# Designing an antibody Fv against a DUF3572 family protein from Pseudomonadota

Target sequence: MALLALSWLLGDGERAERLLSLTGMTVDDLRAGASSPRILAEFIRYLEGHEADLIAAADAIGASPAALVNARIQLERQT

Starting Fv, numbered sequentially along each chain: VH: QVQLVQSGAEVKKPGSSVKVSCKASGYSFDLYAIHWVRQAPGQGLEWMGWINALIDFTQYNEKFKGRVTITADKSTSTAYMELSSLRSEDTAVYYCARQYSGRPYWGQGTTVTVSS VL: DIQMTQSPSSLSASVGDRVTITCKASQNISNDLAWYQQKPGKAPKSLISSASTLNSGVPSRFSGSGSGTDFTLTISSLQPEDFATYFCQQDRRLPWTFGQGTKVEIK

Predicted starting complex, target first:
Amino acid sequence: MALLALSWLLGDGERAERLLSLTGMTVDDLRAGASSPRILAEFIRYLEGHEADLIAAADAIGASPAALVNARIQLERQT
Amino acid sequence: QVQLVQSGAEVKKPGSSVKVSCKASGYSFDLYAIHWVRQAPGQGLEWMGWINALIDFTQYNEKFKGRVTITADKSTSTAYMELSSLRSEDTAVYYCARQYSGRPYWGQGTTVTVSS
Amino acid sequence: DIQMTQSPSSLSASVGDRVTITCKASQNISNDLAWYQQKPGKAPKSLISSASTLNSGVPSRFSGSGSGTDFTLTISSLQPEDFATYFCQQDRRLPWTFGQGTKVEIK
């Protein structure tokens, strides 16, 4: 779920640039993100602070915004 | 300046495979997704799949049932689309595109002709 | 998959005419709709993004409107270079889906 939402954001270059600019994450952080529960959780927190993107990401992957928030909670338990 | 330069036209027989390349320049290749779209003669556009090379993630249109493989070579900033088990209905112009702000930057297109 | 239905499939018009093309999505796509122009043998050219945002270098006679499921492309005064095929595209969900196209021909 979290990886699909990250893939949605990275599917458009403007969204990807906003992520890096607003979070301070680096390209290397994103490269590690597919295997890092901490990075995936930080990504979902970014979406939670940008409600329109949270709703769009959830819709794009066939999930609810609440399901994405729950996925963040589960990822944080792994760290 | 963003540029996507695709490989040249190909003529293929049914049952064979084709691999189209898309070399990117003018931007950070890894960060931006490359999408693949095709257009049969006199027909509309059809999305085939995409890759993000940074996280090594791909998704494909289910319509192609595993006949399409999209890869990337970060060292040459080049994406590839391979379509196998070619049929005459696969005759089309194949485009790569980089999506930015709801619009793609298109490659020039690669004509693939499948005929016996 | 989200179906995109354009209307009309073709139209004949004269230079100076106002042209309207519609696109209907099978489900709500918010404003995640683009309009393209394509001439024979050429790659599609992006005209409008996000339903109503005119892309750089595109003449102001082109405009887009709509949200949700119903969208419109308008050419306020048709010019000779505007005879082409026009497509809508949604990018709300994968796979991207496109309208079947509207061919604008000289009358």

All structures and binding outcomes described here were computed, not measured.

## Mutant 1

The first substitution was heavy-chain Gln99→Met in CDR-H3. Gln99 lay against target Asp12 and formed a backbone hydrogen bond with Gly13. Computed binding was essentially unchanged, so the starting design remained the incumbent, the best so far. Methionine kept both contacts, suggesting that the glutamine amide was dispensable.

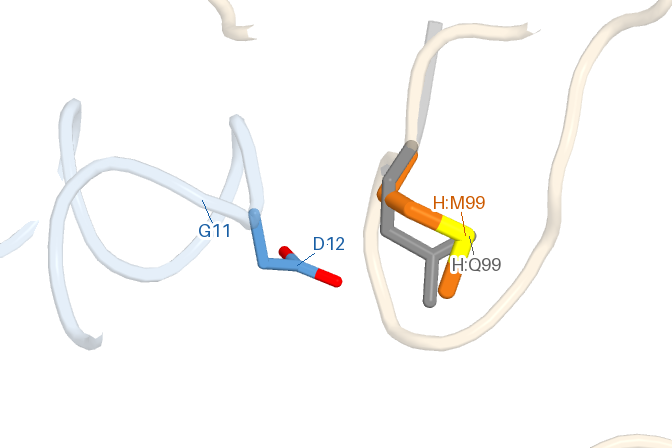
Heavy-chain Gln99→Met beside target Gly11 and Asp12, with the old side chain gray, the new one orange and the target blue. Throughout, dashed lines are the polar contacts of just the one model drawn; the description keeps to bonds found in a majority of the models.

## Mutant 2

Heavy-chain Phe29→Ile/Gln99→Met added a change at a CDR-H1 residue with no stable target contact. This mutant outperformed the incumbent in silico and replaced it. Ile29 also made no stable contact, and small shifts elsewhere did not explain the gain. Since Met99 alone had been neutral, Ile29 probably helped indirectly, alone or together with it.

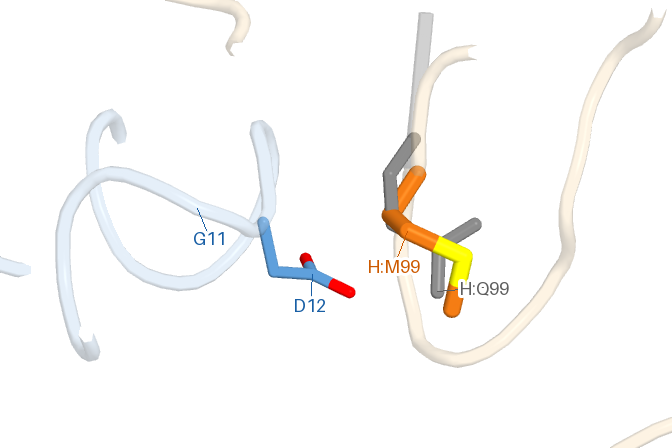
Heavy-chain Gln99→Met beside target Gly11 and Asp12.

## Mutant 3

Heavy-chain Ile55→Gln/Phe57→Lys altered CDR-H2, where Ile55 touched target Leu6, Ser7 and Leu10, and Phe57 touched Leu4 and Ser7. The mutant fell far behind in the prediction. It could not be placed reliably on the target, perhaps because polar and charged side chains suit this leucine-rich helix poorly.

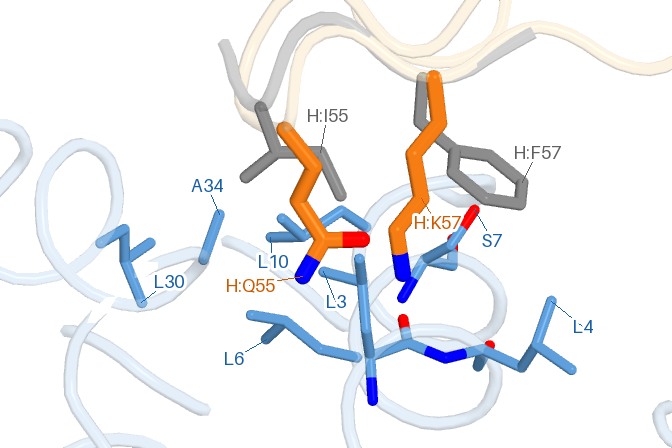
Heavy-chain Ile55→Gln/Phe57→Lys laid onto the incumbent's pose, near target Leu3, Leu4, Leu6, Ser7 and Leu10.

## Mutant 4

In heavy-chain Leu54→Asn/Phe57→Leu, the outgoing leucine had contacted target Leu30 and Arg31, and the phenylalanine Leu4 and Ser7. Computed binding dropped sharply. Asn54 retained only Leu30, Leu57 merely grazed its partners, and heavy-chain Ala33 lost target Gly11. Reduced nonpolar coverage at either substituted position could have been responsible.

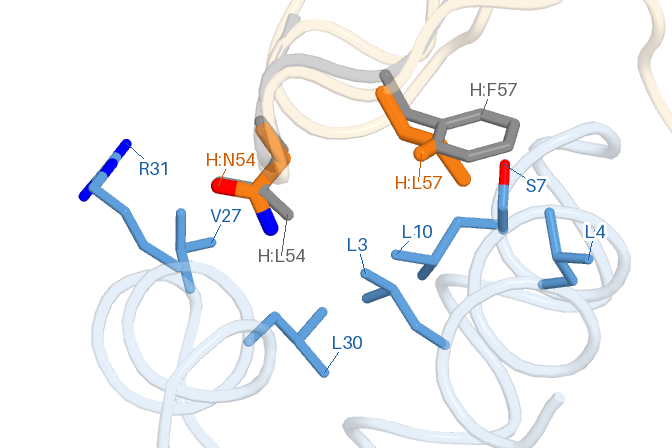
Heavy-chain Leu54→Asn/Phe57→Leu near target Leu4, Ser7, Leu30 and Arg31.

## Mutant 5

Heavy-chain Tyr100→Gln was combined with light-chain Arg92→His. Tyr100 covered target Gly13, Glu14 and Glu17, hydrogen-bonding to the last, while Arg92 formed a salt bridge with Asp59. The result was a much poorer predicted binder, with no dependable binding orientation. Losing the aromatic ring, trading arginine for a mostly neutral histidine, or both may have been the cause.

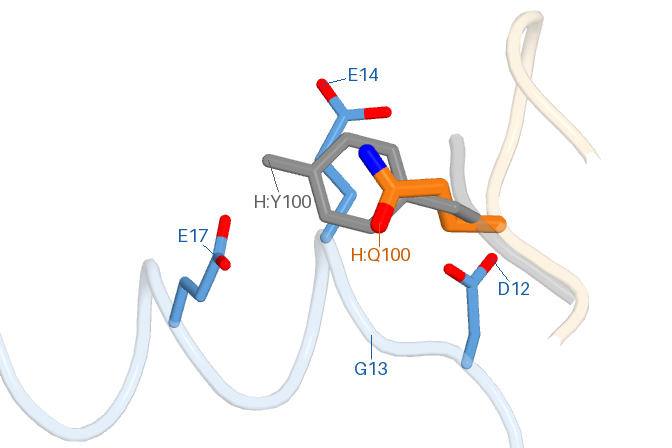
Heavy-chain Tyr100→Gln near target Gly13, Glu14 and Glu17.

## Mutant 6

Next came heavy-chain Ser101→His with light-chain Arg93→Lys. Ser101 hydrogen-bonded to target Glu14 and, through backbone, to Asp12. Arg93 touched target Ala60 and held Asp59 by a salt bridge and a hydrogen bond to its backbone. The pair was predicted to destabilize the complex severely. His101 kept Glu14 but lost Asp12, and Lys93 only rested against Asp59. Either loss of polar bonding could account for the decline.

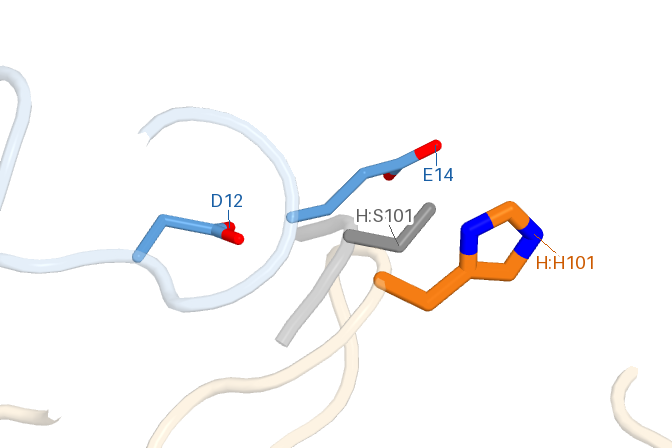
Heavy-chain Ser101→His beside target Asp12 and Glu14.

## Mutant 7

Heavy-chain Trp50→Phe/Ser101→Trp shrank the ring lying over target Ser7 and Gly11 and enlarged the residue bonded to Asp12 and Glu14. It underperformed by a wide margin in silico. The modelled arrangement was too uncertain to read, though lost coverage at position 50 and crowding at 101 were both plausible.

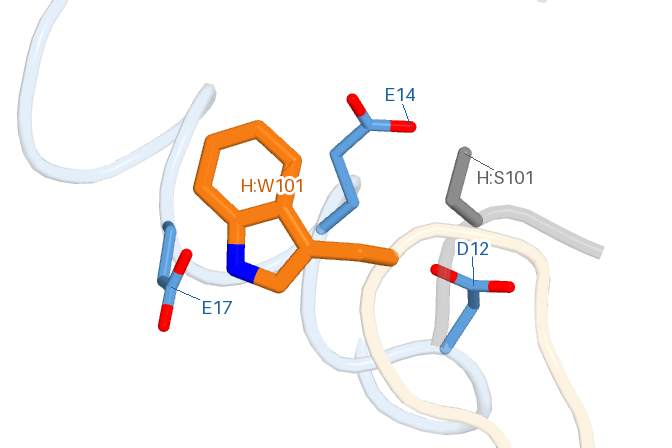
Heavy-chain Ser101→Trp laid onto the incumbent's pose, near target Asp12, Glu14 and Glu17.

## Mutant 8

Heavy-chain Ser101→Thr and light-chain Arg92→Asp changed the partners of target Asp12 and Glu14, and of Asp59, respectively. Predicted binding fell steeply, and no trustworthy complex emerged. An aspartate facing Asp59 would turn attraction into repulsion, although threonine's extra methyl group may also have contributed.

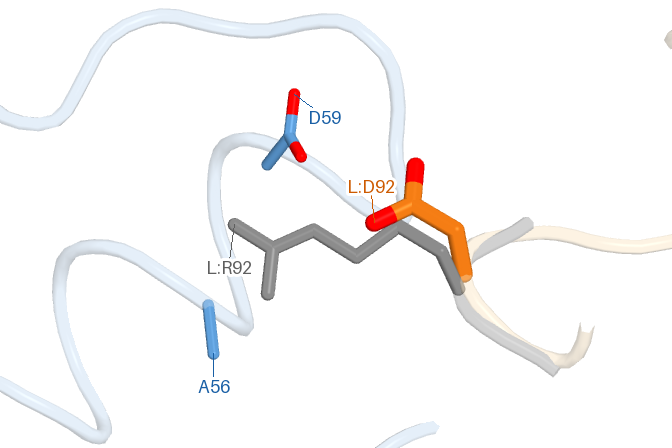
Light-chain Arg92→Asp near target Ala56 and Asp59.

## Mutant 9

Heavy-chain Leu31→Val/Asn52→Leu accompanied light-chain Ser30→Asn. Leu31 touched target Leu20, Asn52 lay against Leu10 and hydrogen-bonded to its backbone, and Ser30 had no stable contact. This combination came out far behind in the prediction. Val31 only brushed the target, Leu52 exchanged the hydrogen bond for contact with Ser7, and Asn30 stayed unengaged. Heavy-chain Met99 and light-chain Arg92 also lost packing, so the cost could not be traced to one substitution.

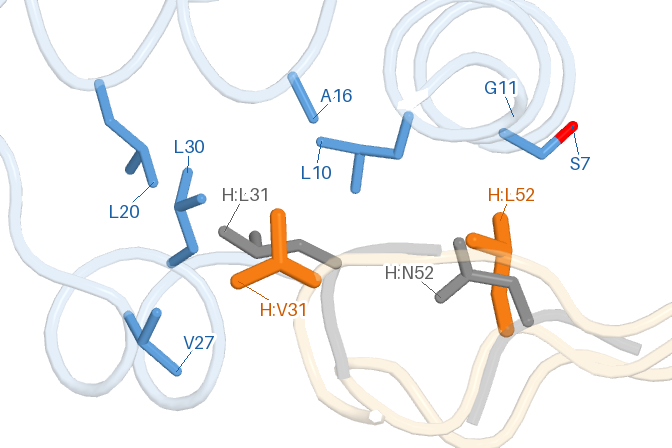
Heavy-chain Leu31→Val/Asn52→Leu near target Ser7, Leu10, Ala16 and Leu20.

## Mutant 10

Heavy-chain Tyr32→Trp/Asn52→Leu was joined by light-chain Asn31→Ser. Tyr32 touched target Gly13 and hydrogen-bonded to Glu17, Asn52 engaged Leu10, and Asn31 had no stable contact. Computed binding went up, and this mutant became the incumbent.

Trp32 only skimmed target Leu10, Leu52 rested on Ser7 and Leu10, and Ser31 remained unengaged. Added nonpolar surface may have outweighed the lost hydrogen bonds, but Leu52 had also appeared in the unsuccessful mutant 9, and no substitution could be credited individually.

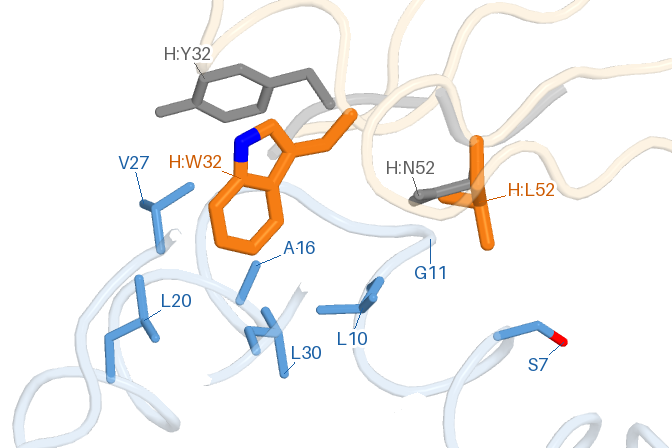
Heavy-chain Tyr32→Trp/Asn52→Leu near target Ser7, Leu10, Ala16, Val27 and Leu30.

## Mutant 11

Of the residues replaced in heavy-chain Leu31→Val/Ala33→Val/Ala53→Met, only Ala33 now contacted the target steadily, at Gly11. The mutant was a poorer predicted binder. Val33 kept that contact, and Val31 and Met53 added none. Heavy-chain Trp50 lost target Gly11, a possible cost that relief of a like-charge approach between heavy-chain Lys74 and target Arg31 evidently did not offset.

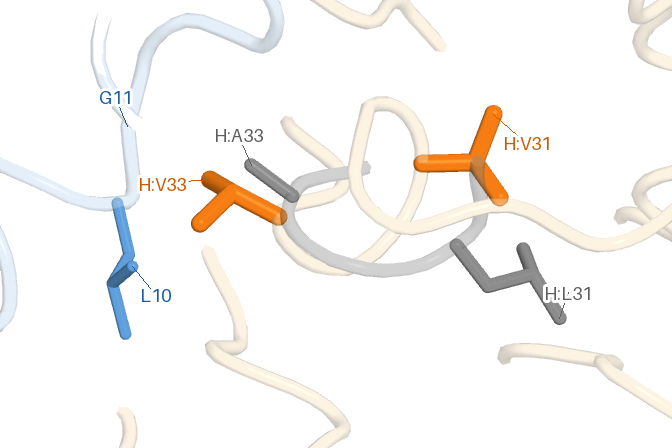
Heavy-chain Leu31→Val/Ala33→Val near target Leu10 and Gly11.

## Mutant 12

Heavy-chain Ala33→Val was then made alone, enlarging the methyl group that met target Gly11. It was predicted to destabilize the complex greatly. Val33 still touched Gly11 and heavy-chain Ile55 gained target Arg31, but Trp50 again lost Gly11. The branched valine probably held the target away from the neighboring tryptophan.

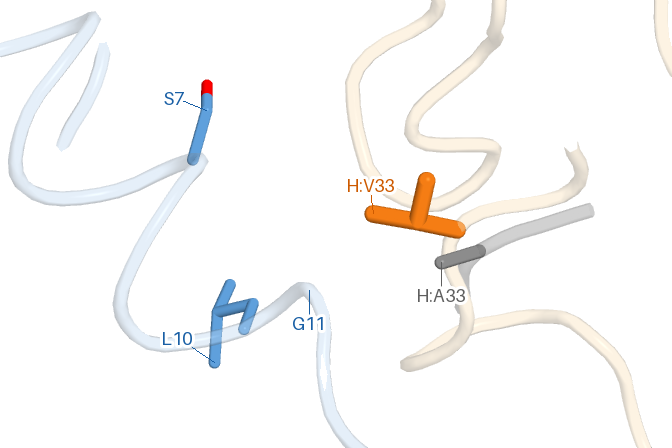
Heavy-chain Ala33→Val near target Ser7, Leu10 and Gly11.

## Mutant 13

Heavy-chain Ala33→Val, opposite target Gly11, was paired with light-chain Asp91→Tyr, at a position without stable contact. The mutant underperformed in silico. Tyr91 found no partner, and heavy-chain Trp50 once more parted from Gly11. The deficit was smaller than with valine alone, for reasons the contacts did not reveal.

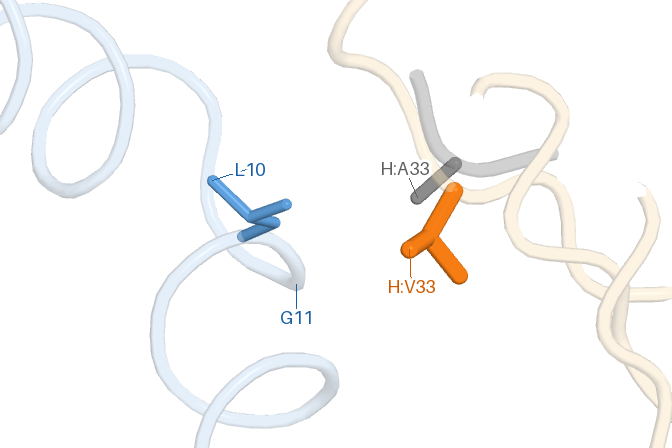
Heavy-chain Ala33→Val near target Leu10 and Gly11.

## Mutant 14

Heavy-chain Leu54→Gly removed the side chain lying against target Leu30 and Arg31. Computed binding went down markedly. Gly54 made a backbone hydrogen bond with Arg31 but lost both packing contacts. Together with mutant 4, this suggested that the site needed nonpolar bulk, though glycine may also have loosened the loop.

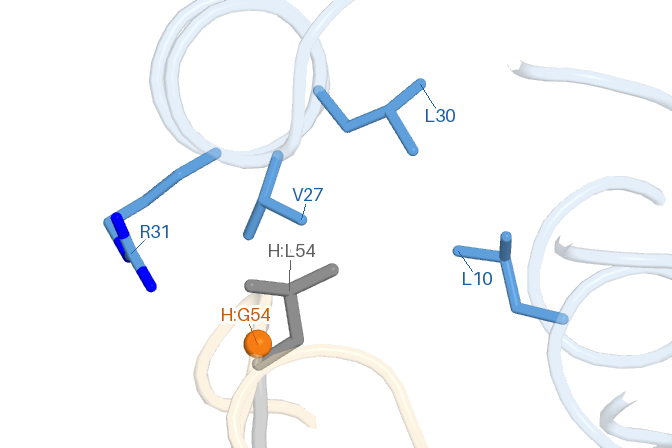
Heavy-chain Leu54→Gly near target Val27, Leu30 and Arg31.

## Mutant 15

Heavy-chain Ser28→Thr/Ala33→Val changed a residue with no stable contact along with the alanine facing target Gly11. The prediction put it far behind the incumbent. Thr28 stayed unengaged, Val33 kept Gly11, and heavy-chain Gln59 gained target Leu4. Trp50 lost Gly11 as in every Val33 mutant, again pointing to crowding.

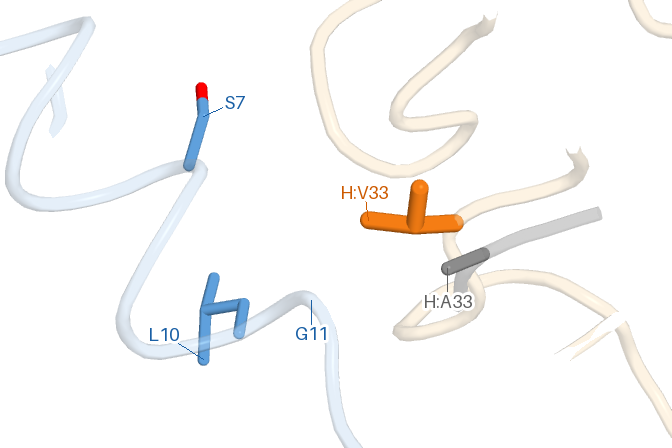
Heavy-chain Ala33→Val near target Ser7, Leu10 and Gly11.

## Mutant 16

Light-chain Arg92→Lys replaced a residue that lay against target Ala56 and Asp59 and formed a salt bridge with the latter. Predicted binding declined. Lysine preserved the salt bridge but neither packing contact, implying that arginine's broad guanidinium group supplied shape as well as charge.

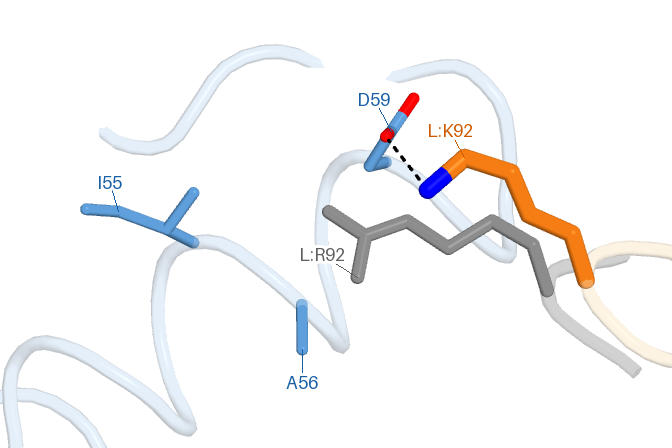
Light-chain Arg92→Lys near target Ile55, Ala56 and Asp59.

## Mutant 17

Heavy-chain Pro104→Ile altered a CDR-H3 residue with no stable target contact. It came out ahead in the prediction and became the incumbent. Ile104 made no stable contact either, so the contacts left the gain unexplained. Releasing proline's backbone constraint may have let the loop settle more favorably.

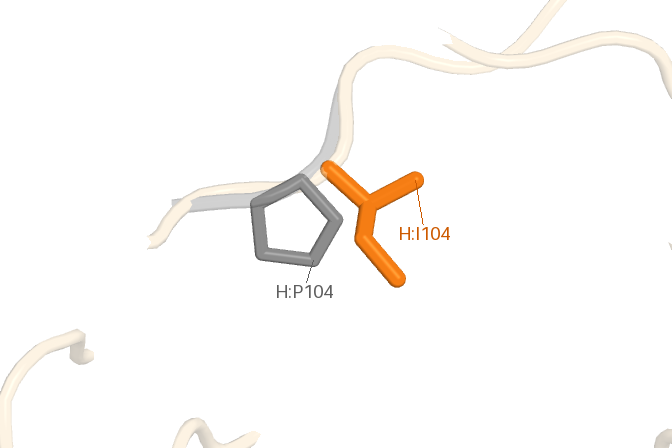
Heavy-chain Pro104→Ile, with no target residue close enough to draw.

## The final design

Mutant 17 was the best overall, a far better predicted binder than the starting design, with a confidently modelled interface. It carried heavy-chain Phe29→Ile/Tyr32→Trp/Asn52→Leu/Gln99→Met/Pro104→Ile and light-chain Asn31→Ser.

Final sequence: VH: QVQLVQSGAEVKKPGSSVKVSCKASGYSIDLWAIHWVRQAPGQGLEWMGWILALIDFTQYNEKFKGRVTITADKSTSTAYMELSSLRSEDTAVYYCARMYSGRIYWGQGTTVTVSS VL: DIQMTQSPSSLSASVGDRVTITCKASQNISSDLAWYQQKPGKAPKSLISSASTLNSGVPSRFSGSGSGTDFTLTISSLQPEDFATYFCQQDRRLPWTFGQGTKVEIK

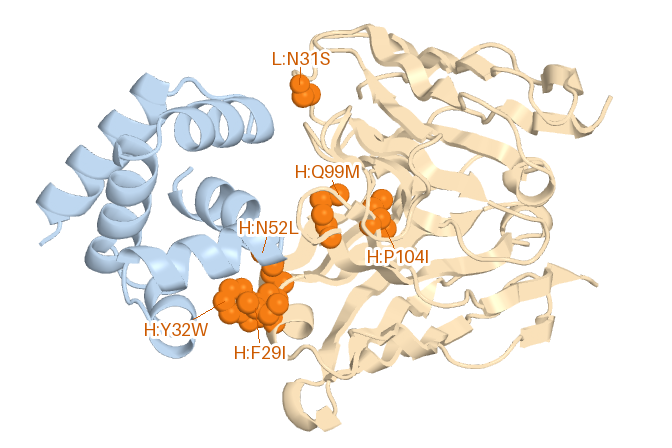
The final complex, with the target pale blue, the binder pale orange and side chains differing from the start as orange spheres.

## What this target wants from a binder

The predictions favored nonpolar heavy-chain side chains against the target's hydrophobic helical surfaces. In the final model, Trp32 met Ala16, Val27 and Leu30; Leu52 met Ser7 and Leu10; Leu54 met Leu30 and Arg31; Ile55 met Leu6 and Ala34; and Phe57 met Leu3, Leu4 and Ser7. At target Gly11, they favored a small Ala33 beside the large Trp50.

Along target Asp12 to Glu17, the favored designs kept backbone hydrogen bonds from heavy-chain residues 99, 101 and 102, with Tyr100 and a compact Ser101 bonding to the glutamates. Target Asp59 was best served by light-chain Arg92 and Arg93. Isoleucines at heavy-chain 29 and 104 accompanied predicted gains without stable contacts of their own.

The clearest things to avoid were valine at heavy-chain 33, glycine at heavy-chain 54 and lysine at light-chain 92, each unfavorable alone. The predictions also disfavored polar replacements at heavy-chain 54, 55 and 57, larger residues at heavy-chain 101 and loss of positive charge opposite target Asp59, though these were tested only in combination.